A binder for the HTH-like domain-containing protein from Alphaproteobacteria faced a mixed chemical problem. The site was largely helical, with small and greasy side chains lying among glutamates, an arginine and a tyrosine. Covering the nonpolar surface meant finding shapes that fitted it without stranding the nearby charges away from water.

The target sequence: MAFEALVLGLRELHSEAPKGEKVTAIHLFGIRYSAELSTFTMSDLSKIAENAGLSPKYGTEIRKMVRLSRYVEEKIK

The starting binder, a 113-residue nanobody: DVQLVESGGGLVQPGGSLRLSCAASESLARYPMMAWYRQGPGEQRELVAVILGGRITAYADSVKGRFTISRDNAKNMVYLLMSNLRPEDTAVYYCNRWNGTPWGQGTQVTVSS

Computed backbone of the complex, before any changes:
Amino acid sequence: MAFEALVLGLRELHSEAPKGEKVTAIHLFGIRYSAELSTFTMSDLSKIAENAGLSPKYGTEIRKMVRLSRYVEEKIK
Amino acid sequence: DVQLVESGGGLVQPGGSLRLSCAASESLARYPMMAWYRQGPGEQRELVAVILGGRITAYADSVKGRFTISRDNAKNMVYLLMSNLRPEDTAVYYCNRWNGTPWGQGTQVTVSS
């Protein structure tokens, strides 16, 4: 259930992102949903990216942003 | 810690409807994923529905098409609209953030003919 919701959340952020900000949207996903994403394994993060229609290699980018969220927060919202 | 107060439970006949409410002590905007759980007699607490942001939802197969989760961040409320209730829906219902503590007292839903 949570996995499926996060896949849809990544797809939404990525699809709504302006051209030139598609990777930024993936990074924003990791920051915005860091509390939820922190409960998942690296393998699950790769699957979230893949199920959202992205390269599974973006799982490592998501993990980096979850870790970075300990030190930064989203300004817009 | 966020404090959570569930309400809206009661005794209802099969096929009936109830709307559960969850009041939070602080802004729910800080908790992108909110969820409803339930615990039946002698059972472990199970995840029933999640809402991510304002509109992304997912449900357990046993409640799909019958239950609707929603939230109102302006009122710090989460809701569970339950329709076409069945005896197996009898449980104490809890809301929480994803993987969160502490738990509220819950609200009892009893579906009995």

All structures and binding outcomes here came from computational prediction, and none was measured. Residues are numbered sequentially along each chain rather than by an antibody scheme, and mutations always refer to the binder.

In the starting model, the binder's CDR1 and CDR3 met the target around Ala2, Tyr33, Glu36 and Thr39. CDR2 lay along the target's first helix, from Ala5 to Glu16, and joined framework residue Leu47 in covering the target's Met1.

## Candidate 1: P32H/N99H

The computed call for P32H/N99H was that binding went up. In CDR1, Pro32 had rested against the target's Tyr33 and Glu36. His32 kept the Tyr33 contact, leaned on the target's Arg32 and hydrogen-bonded to that residue's backbone. It also formed a backbone hydrogen bond with Glu36. In CDR3, His99 touched the target's Thr39, as Asn99 had.

Histidine offers hydrogen-bonding groups that proline lacks, which makes position 32 a plausible source of the gain, although the two mutations were not separated. Both were carried forward.

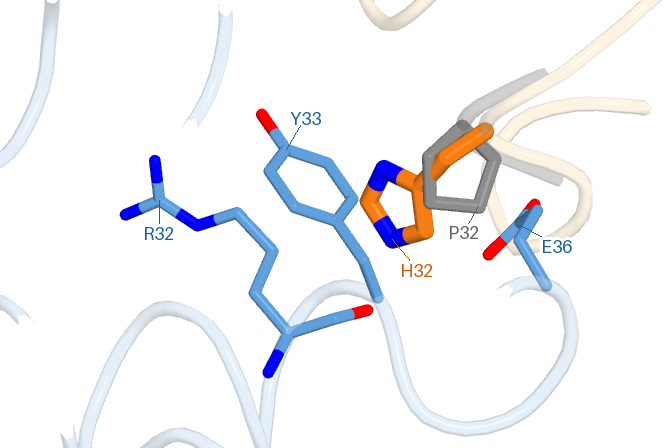
P32H beside the target's Arg32, Tyr33 and Glu36, with the old side chain in gray, the new one in orange and target residues in blue. In every panel, a dashed line is a polar contact in that particular model; the text goes by what most predictions agree on, which may be fewer bonds.

## Candidate 2: H32K/W98P

Applied to the best design so far, H32K/W98P strongly disfavored binding in the prediction. Lys32 still reached the target's Tyr33 and Glu36 but lost histidine's interactions with Arg32. In CDR3, Trp98 had covered the target's Ala2 and Glu36 and hydrogen-bonded to Thr39, whereas Pro98 made no lasting contact.

Proline has neither tryptophan's broad face nor its ring NH. Either mutation could have accounted for the loss, and the pair was discarded.

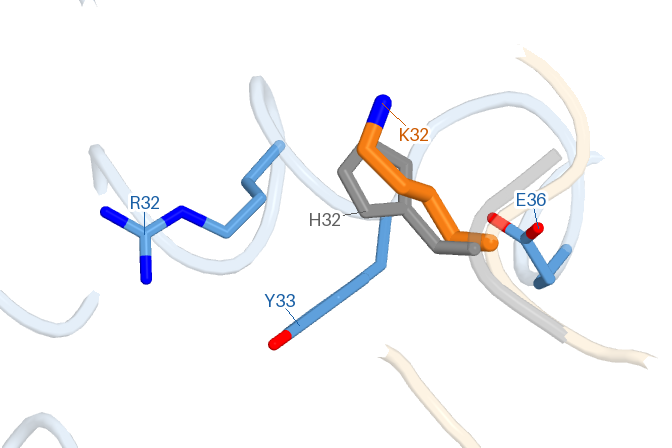
H32K with the target's Arg32, Tyr33 and Glu36.

## Candidate 3: A29L/L52M

The binder was changed by A29L/L52M, and a large impairment of predicted binding followed. Position 29 in CDR1 stayed clear of the target with either side chain. In CDR2, Met52 touched the same target residues as Leu52: Ala5, Leu6 and Tyr33. Meanwhile, the binder's Tyr31 took over from His32 in lying against the target's Arg32 and Tyr33.

That rearrangement may have been costly, as may exchanging branched leucine for a more flexible chain. This candidate could not distinguish the two, and neither mutation was kept.

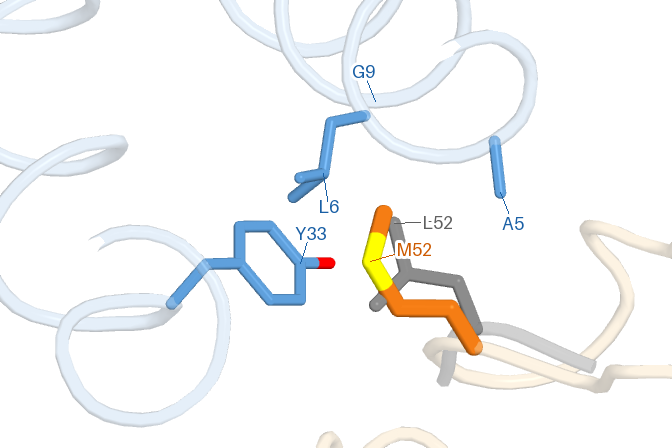
L52M among the target's Ala5, Leu6, Gly9 and Tyr33.

## Candidate 4: H99Y

As a result of H99Y, much predicted affinity was lost. Tyr99 sat against the target's Thr39 just as His99 had, so the contacts did not explain the drop. The larger ring may have been harder to accommodate in this part of CDR3. His99 stayed.

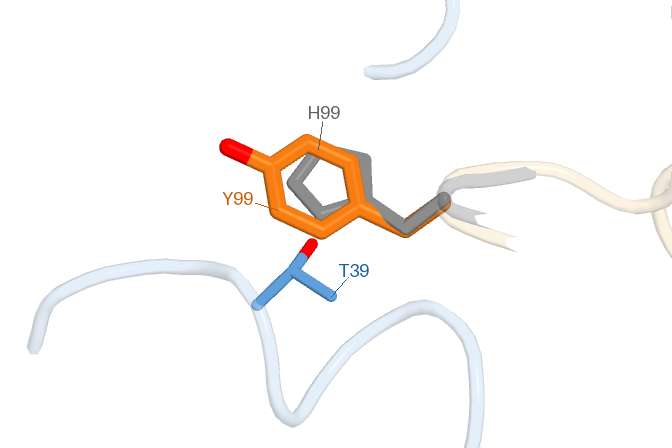
H99Y next to the target's Thr39.

## Candidate 5: H32F/I56L

On this prediction, H32F/I56L made binding far weaker. The complex could not be modelled reliably, leaving only the old contacts to reason from. Phenylalanine could not supply a side-chain hydrogen bond to the backbone of the target's Arg32. In CDR2, Ile56 had fitted against the target's Ala5 and Leu8, and leucine carries the same bulk with its branch farther out. Either difference might have mattered, and both mutations were dropped.

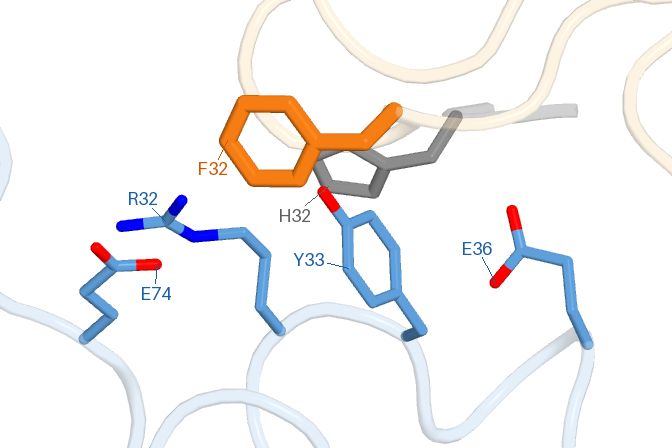
H32F with the target's Arg32, Tyr33, Glu36 and Glu74.

## Candidate 6: L52E

For the modelled complex, L52E was a sharply affinity-reducing mutation. No dependable binding position emerged. Leu52 had occupied a mostly nonpolar patch formed by the target's Ala5, Leu6 and Tyr33. Burying a carboxylate there would mean stripping off its water with little compensation, a likely contributor to the loss. Leucine was retained.

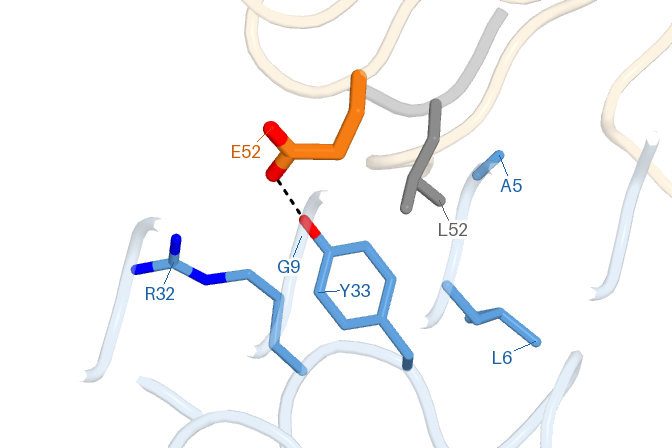
L52E near the target's Ala5, Leu6, Gly9, Arg32 and Tyr33.

## Candidate 7: L52A

The prediction for L52A was that binding went down steeply, and the binder's placement became uncertain. Alanine brought no charge, but its lone methyl group probably could not span the target's Ala5, Leu6 and Tyr33 as leucine had. The patch appeared to need filling, and the mutation was set aside.

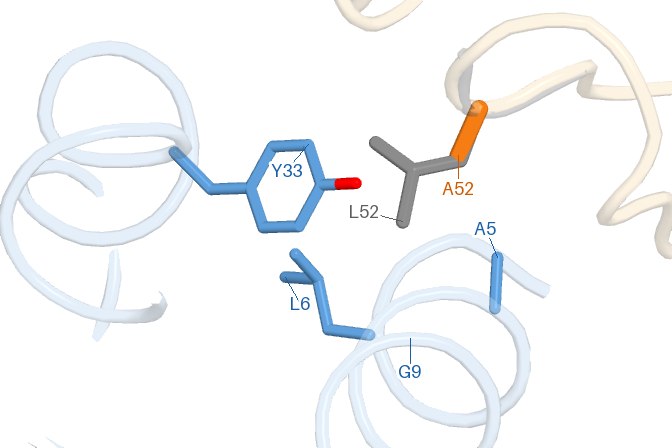
L52A laid onto the earlier design's pose, with the target's Ala5, Leu6, Gly9 and Tyr33.

## Candidate 8: L52V

Introduced into the best design so far, L52V heavily disfavored predicted binding. Again the model gave no trustworthy arrangement of the chains. Valine is greasy and branched, but it is a carbon shorter than leucine and forks right beside the backbone. It may have lacked the reach or the shape for the surface between the target's Leu6 and Tyr33. Leu52 remained.

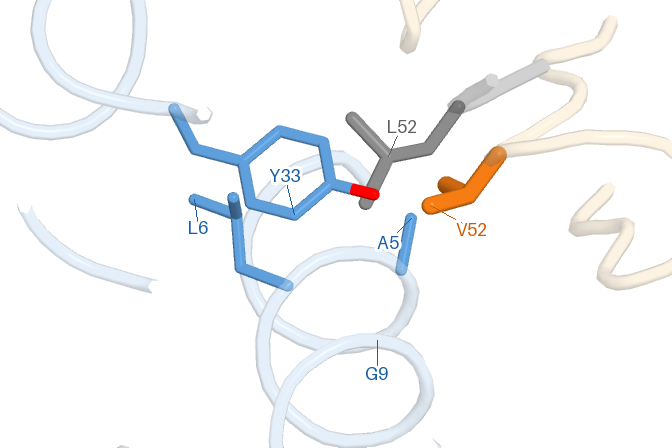
L52V facing the target's Ala5, Leu6, Gly9 and Tyr33.

## Candidate 9: R55H

The binder received R55H, and what followed was an enhancement of computed binding. In the starting model, this CDR2 arginine had formed salt bridges with the target's Glu12 and Glu16, but in the best design so far it no longer held any consistent contact. His55 made a hydrogen bond to Glu12.

Arginine looks like the natural partner for an acidic patch, yet a long, mobile chain is costly to pin down. The shorter histidine may have presented its donor more reliably. R55H was carried forward.

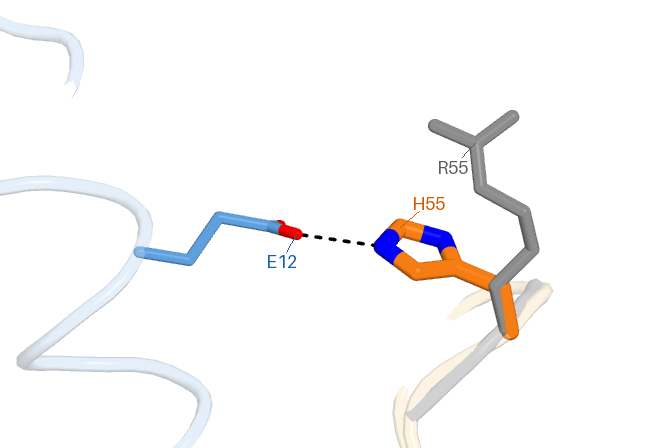
R55H beside the target's Glu12.

## Candidate 10: H55L/A58Y

With H55L/A58Y, the binder lost a great deal of predicted affinity, and its position on the target could not be established. Leucine could not replace the hydrogen bond from His55 to the target's Glu12. Farther along CDR2, tyrosine put a large ring where little Ala58 had touched the target's Met1, possibly crowding the start of the helix. The loss could not be assigned to either mutation alone, and neither was adopted.

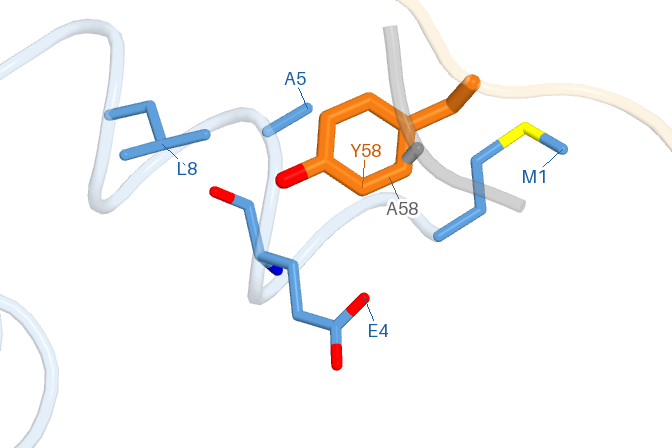
A58Y with the target's Met1, Glu4, Ala5 and Leu8.

## Candidate 11: L52I

According to the prediction, L52I made binding much weaker, with no convincing model of the complex. Isoleucine matches leucine in size and is similarly hydrophobic, so those properties were evidently not enough. The patch at the target's Ala5, Leu6 and Tyr33 seemed to suit leucine's particular outline, with its fork one carbon farther from the backbone. Leucine kept its place.

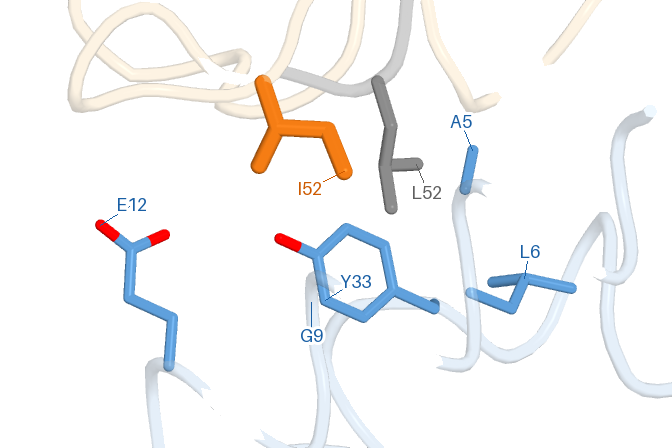
L52I among the target's Ala5, Leu6, Gly9, Glu12 and Tyr33.

## Candidate 12: A58N

In the computed complex, A58N was roughly affinity-neutral. Asn58 preserved alanine's contact with the target's Met1 and added a hydrogen bond to its backbone. A polar group gives up bonds to water when it bonds to a partner, so the exchange may simply have broken even. The mutation was not carried forward.

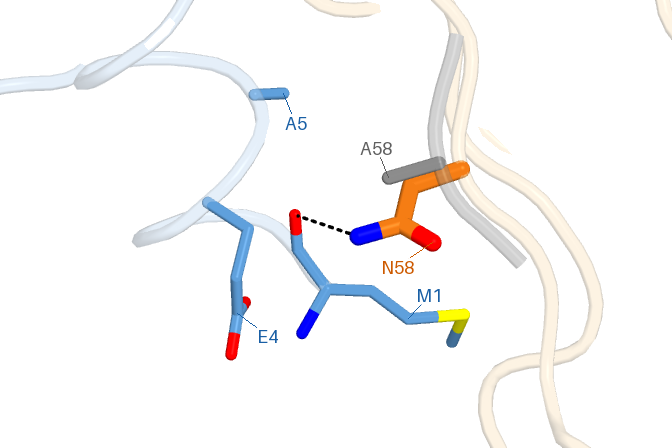
A58N near the target's Met1, Glu4 and Ala5.

## Candidate 13: A58V

For A58V, the call was that predicted binding rose. Where alanine had reached only the target's Met1, Val58 also met Glu4 and Ala5. Elsewhere, the binder's Trp98 settled against the target's Thr39, while the binder's Ala60 lost a contact with Met1.

Valine's extra methyl groups probably filled spare room at the start of the helix, without the cost of drying out an amide like asparagine's. A58V joined the best design so far.

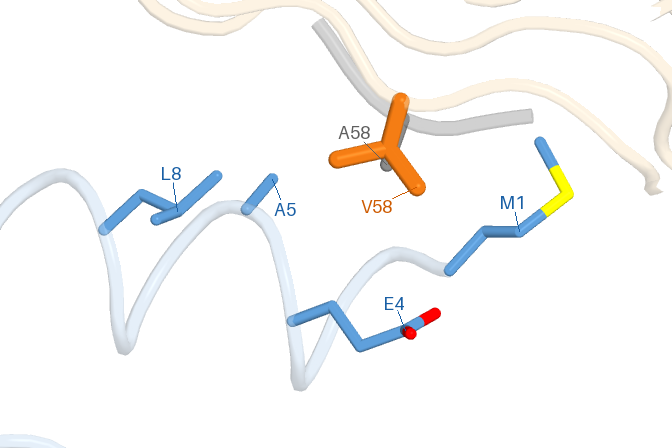
A58V with the target's Met1, Glu4, Ala5 and Leu8.

## Candidate 14: Y59R

Added to the best design so far, Y59R was essentially neutral for predicted binding. Both tyrosine and arginine at this CDR2 position only grazed the target's Met1. The binder's Ala60 regained its Met1 contact, while His55 lay less closely against the target's Glu12 and Ile56 lost touch with Ala5. Position 59 was probably too peripheral for the swap to matter much, and Tyr59 stayed.

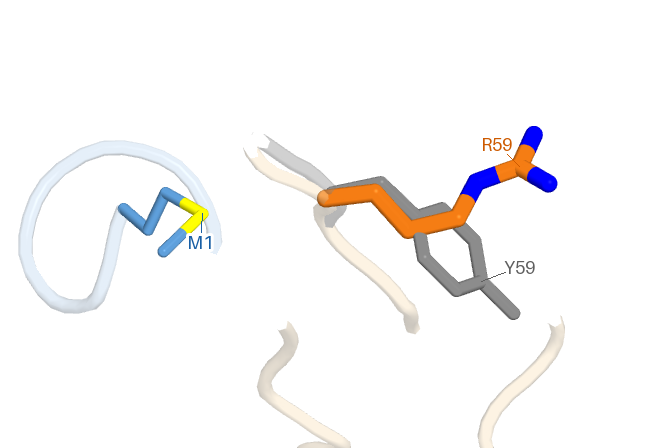
Y59R beside the target's Met1.

## Candidate 15: L52M

The binder was altered by L52M alone, and modelled binding was severely impaired. Met52 still touched the target's Ala5, Leu6 and Tyr33, so the list of partners offered no explanation. A flexible, unbranched chain may have fitted less snugly or cost more to hold still. In this background, methionine needed no help from the A29L of candidate 3 to produce a large drop, and it was not kept.

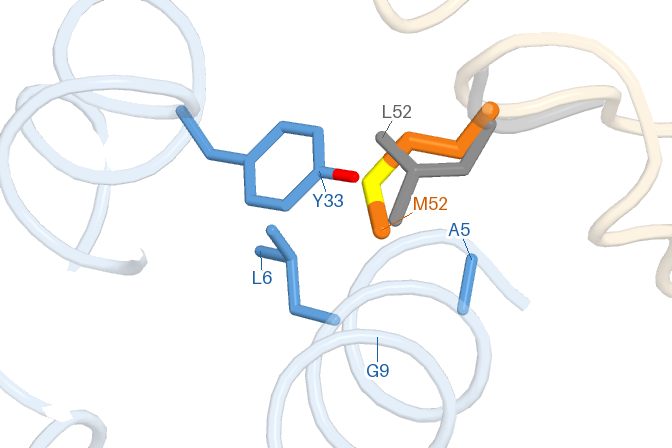
L52M on its own, with the target's Ala5, Leu6, Gly9 and Tyr33.

## Candidate 16: V50A/L52Y

Following V50A/L52Y, predicted affinity fell a long way, and the binding geometry was left unresolved. In CDR2, Val50 had helped cover the target's Met1, and alanine offered less surface for that job. Tyrosine may have been too bulky for leucine's place against the target's Ala5, Leu6 and Tyr33. The effects could not be separated, and both mutations were dropped.

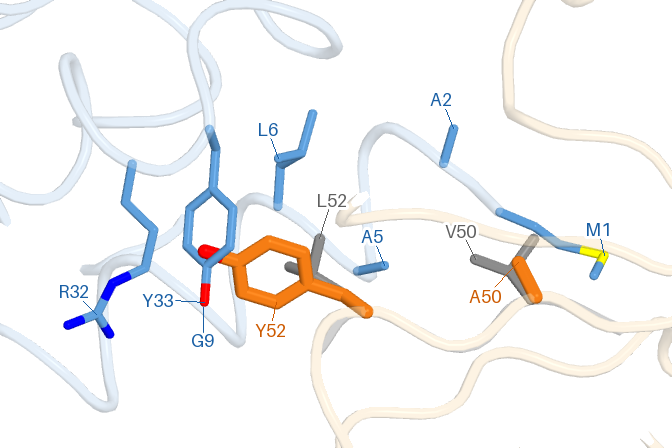
V50A/L52Y laid onto the earlier design's pose, with the target's Met1, Ala2, Ala5, Leu6, Gly9, Arg32 and Tyr33.

## What the predictions favored

The best design overall was candidate 13, carrying P32H/R55H/A58V/N99H. It was predicted to bind far better than the starting nanobody, and its interface was modelled with confidence.

Its sequence: DVQLVESGGGLVQPGGSLRLSCAASESLARYHMMAWYRQGPGEQRELVAVILGGHITVYADSVKGRFTISRDNAKNMVYLLMSNLRPEDTAVYYCNRWHGTPWGQGTQVTVSS

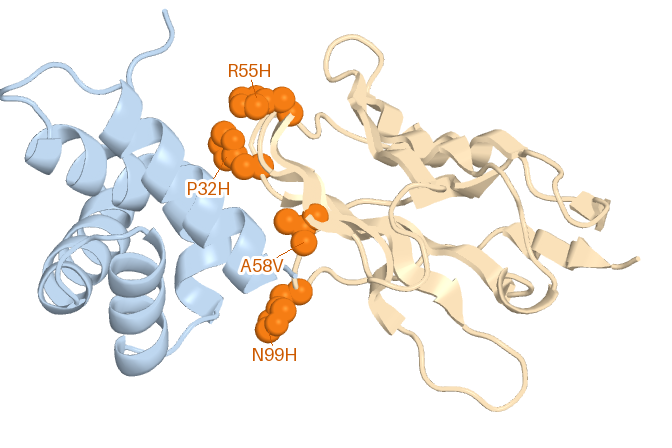
The whole final complex, with the target in pale blue, the binder in pale orange and side chains that differ from the start as orange spheres.

The predictions favored a closely fitted nonpolar center, above all leucine at binder position 52 against the target's Ala5, Leu6 and Tyr33. Valine suited position 58, where it met the target's Met1, Glu4 and Ala5. The binder's Leu47 and Val50 also covered Met1, Ile56 lay on Ala5 and Leu8, and Met33 spanned Ala2, Leu6 and Glu36, though none of these was varied alone.

Around that center, the models favored rings able to hydrogen-bond: the binder's His55 to the target's Glu12, His32 to the backbone of Arg32, and Trp98 to Thr39, with His99 alongside. Of these, only His55 was shown to help on its own.

The predictions argued against tyrosine at position 99 and against every replacement tried for Leu52, even close relatives. Combinations that removed the hydrogen-bonding rings also fared poorly, while an added hydrogen bond at position 58 and a new charge at 59 brought no computed gain. This site appeared to reward exact nonpolar shape in the middle and well-placed hydrogen bonds at the edges.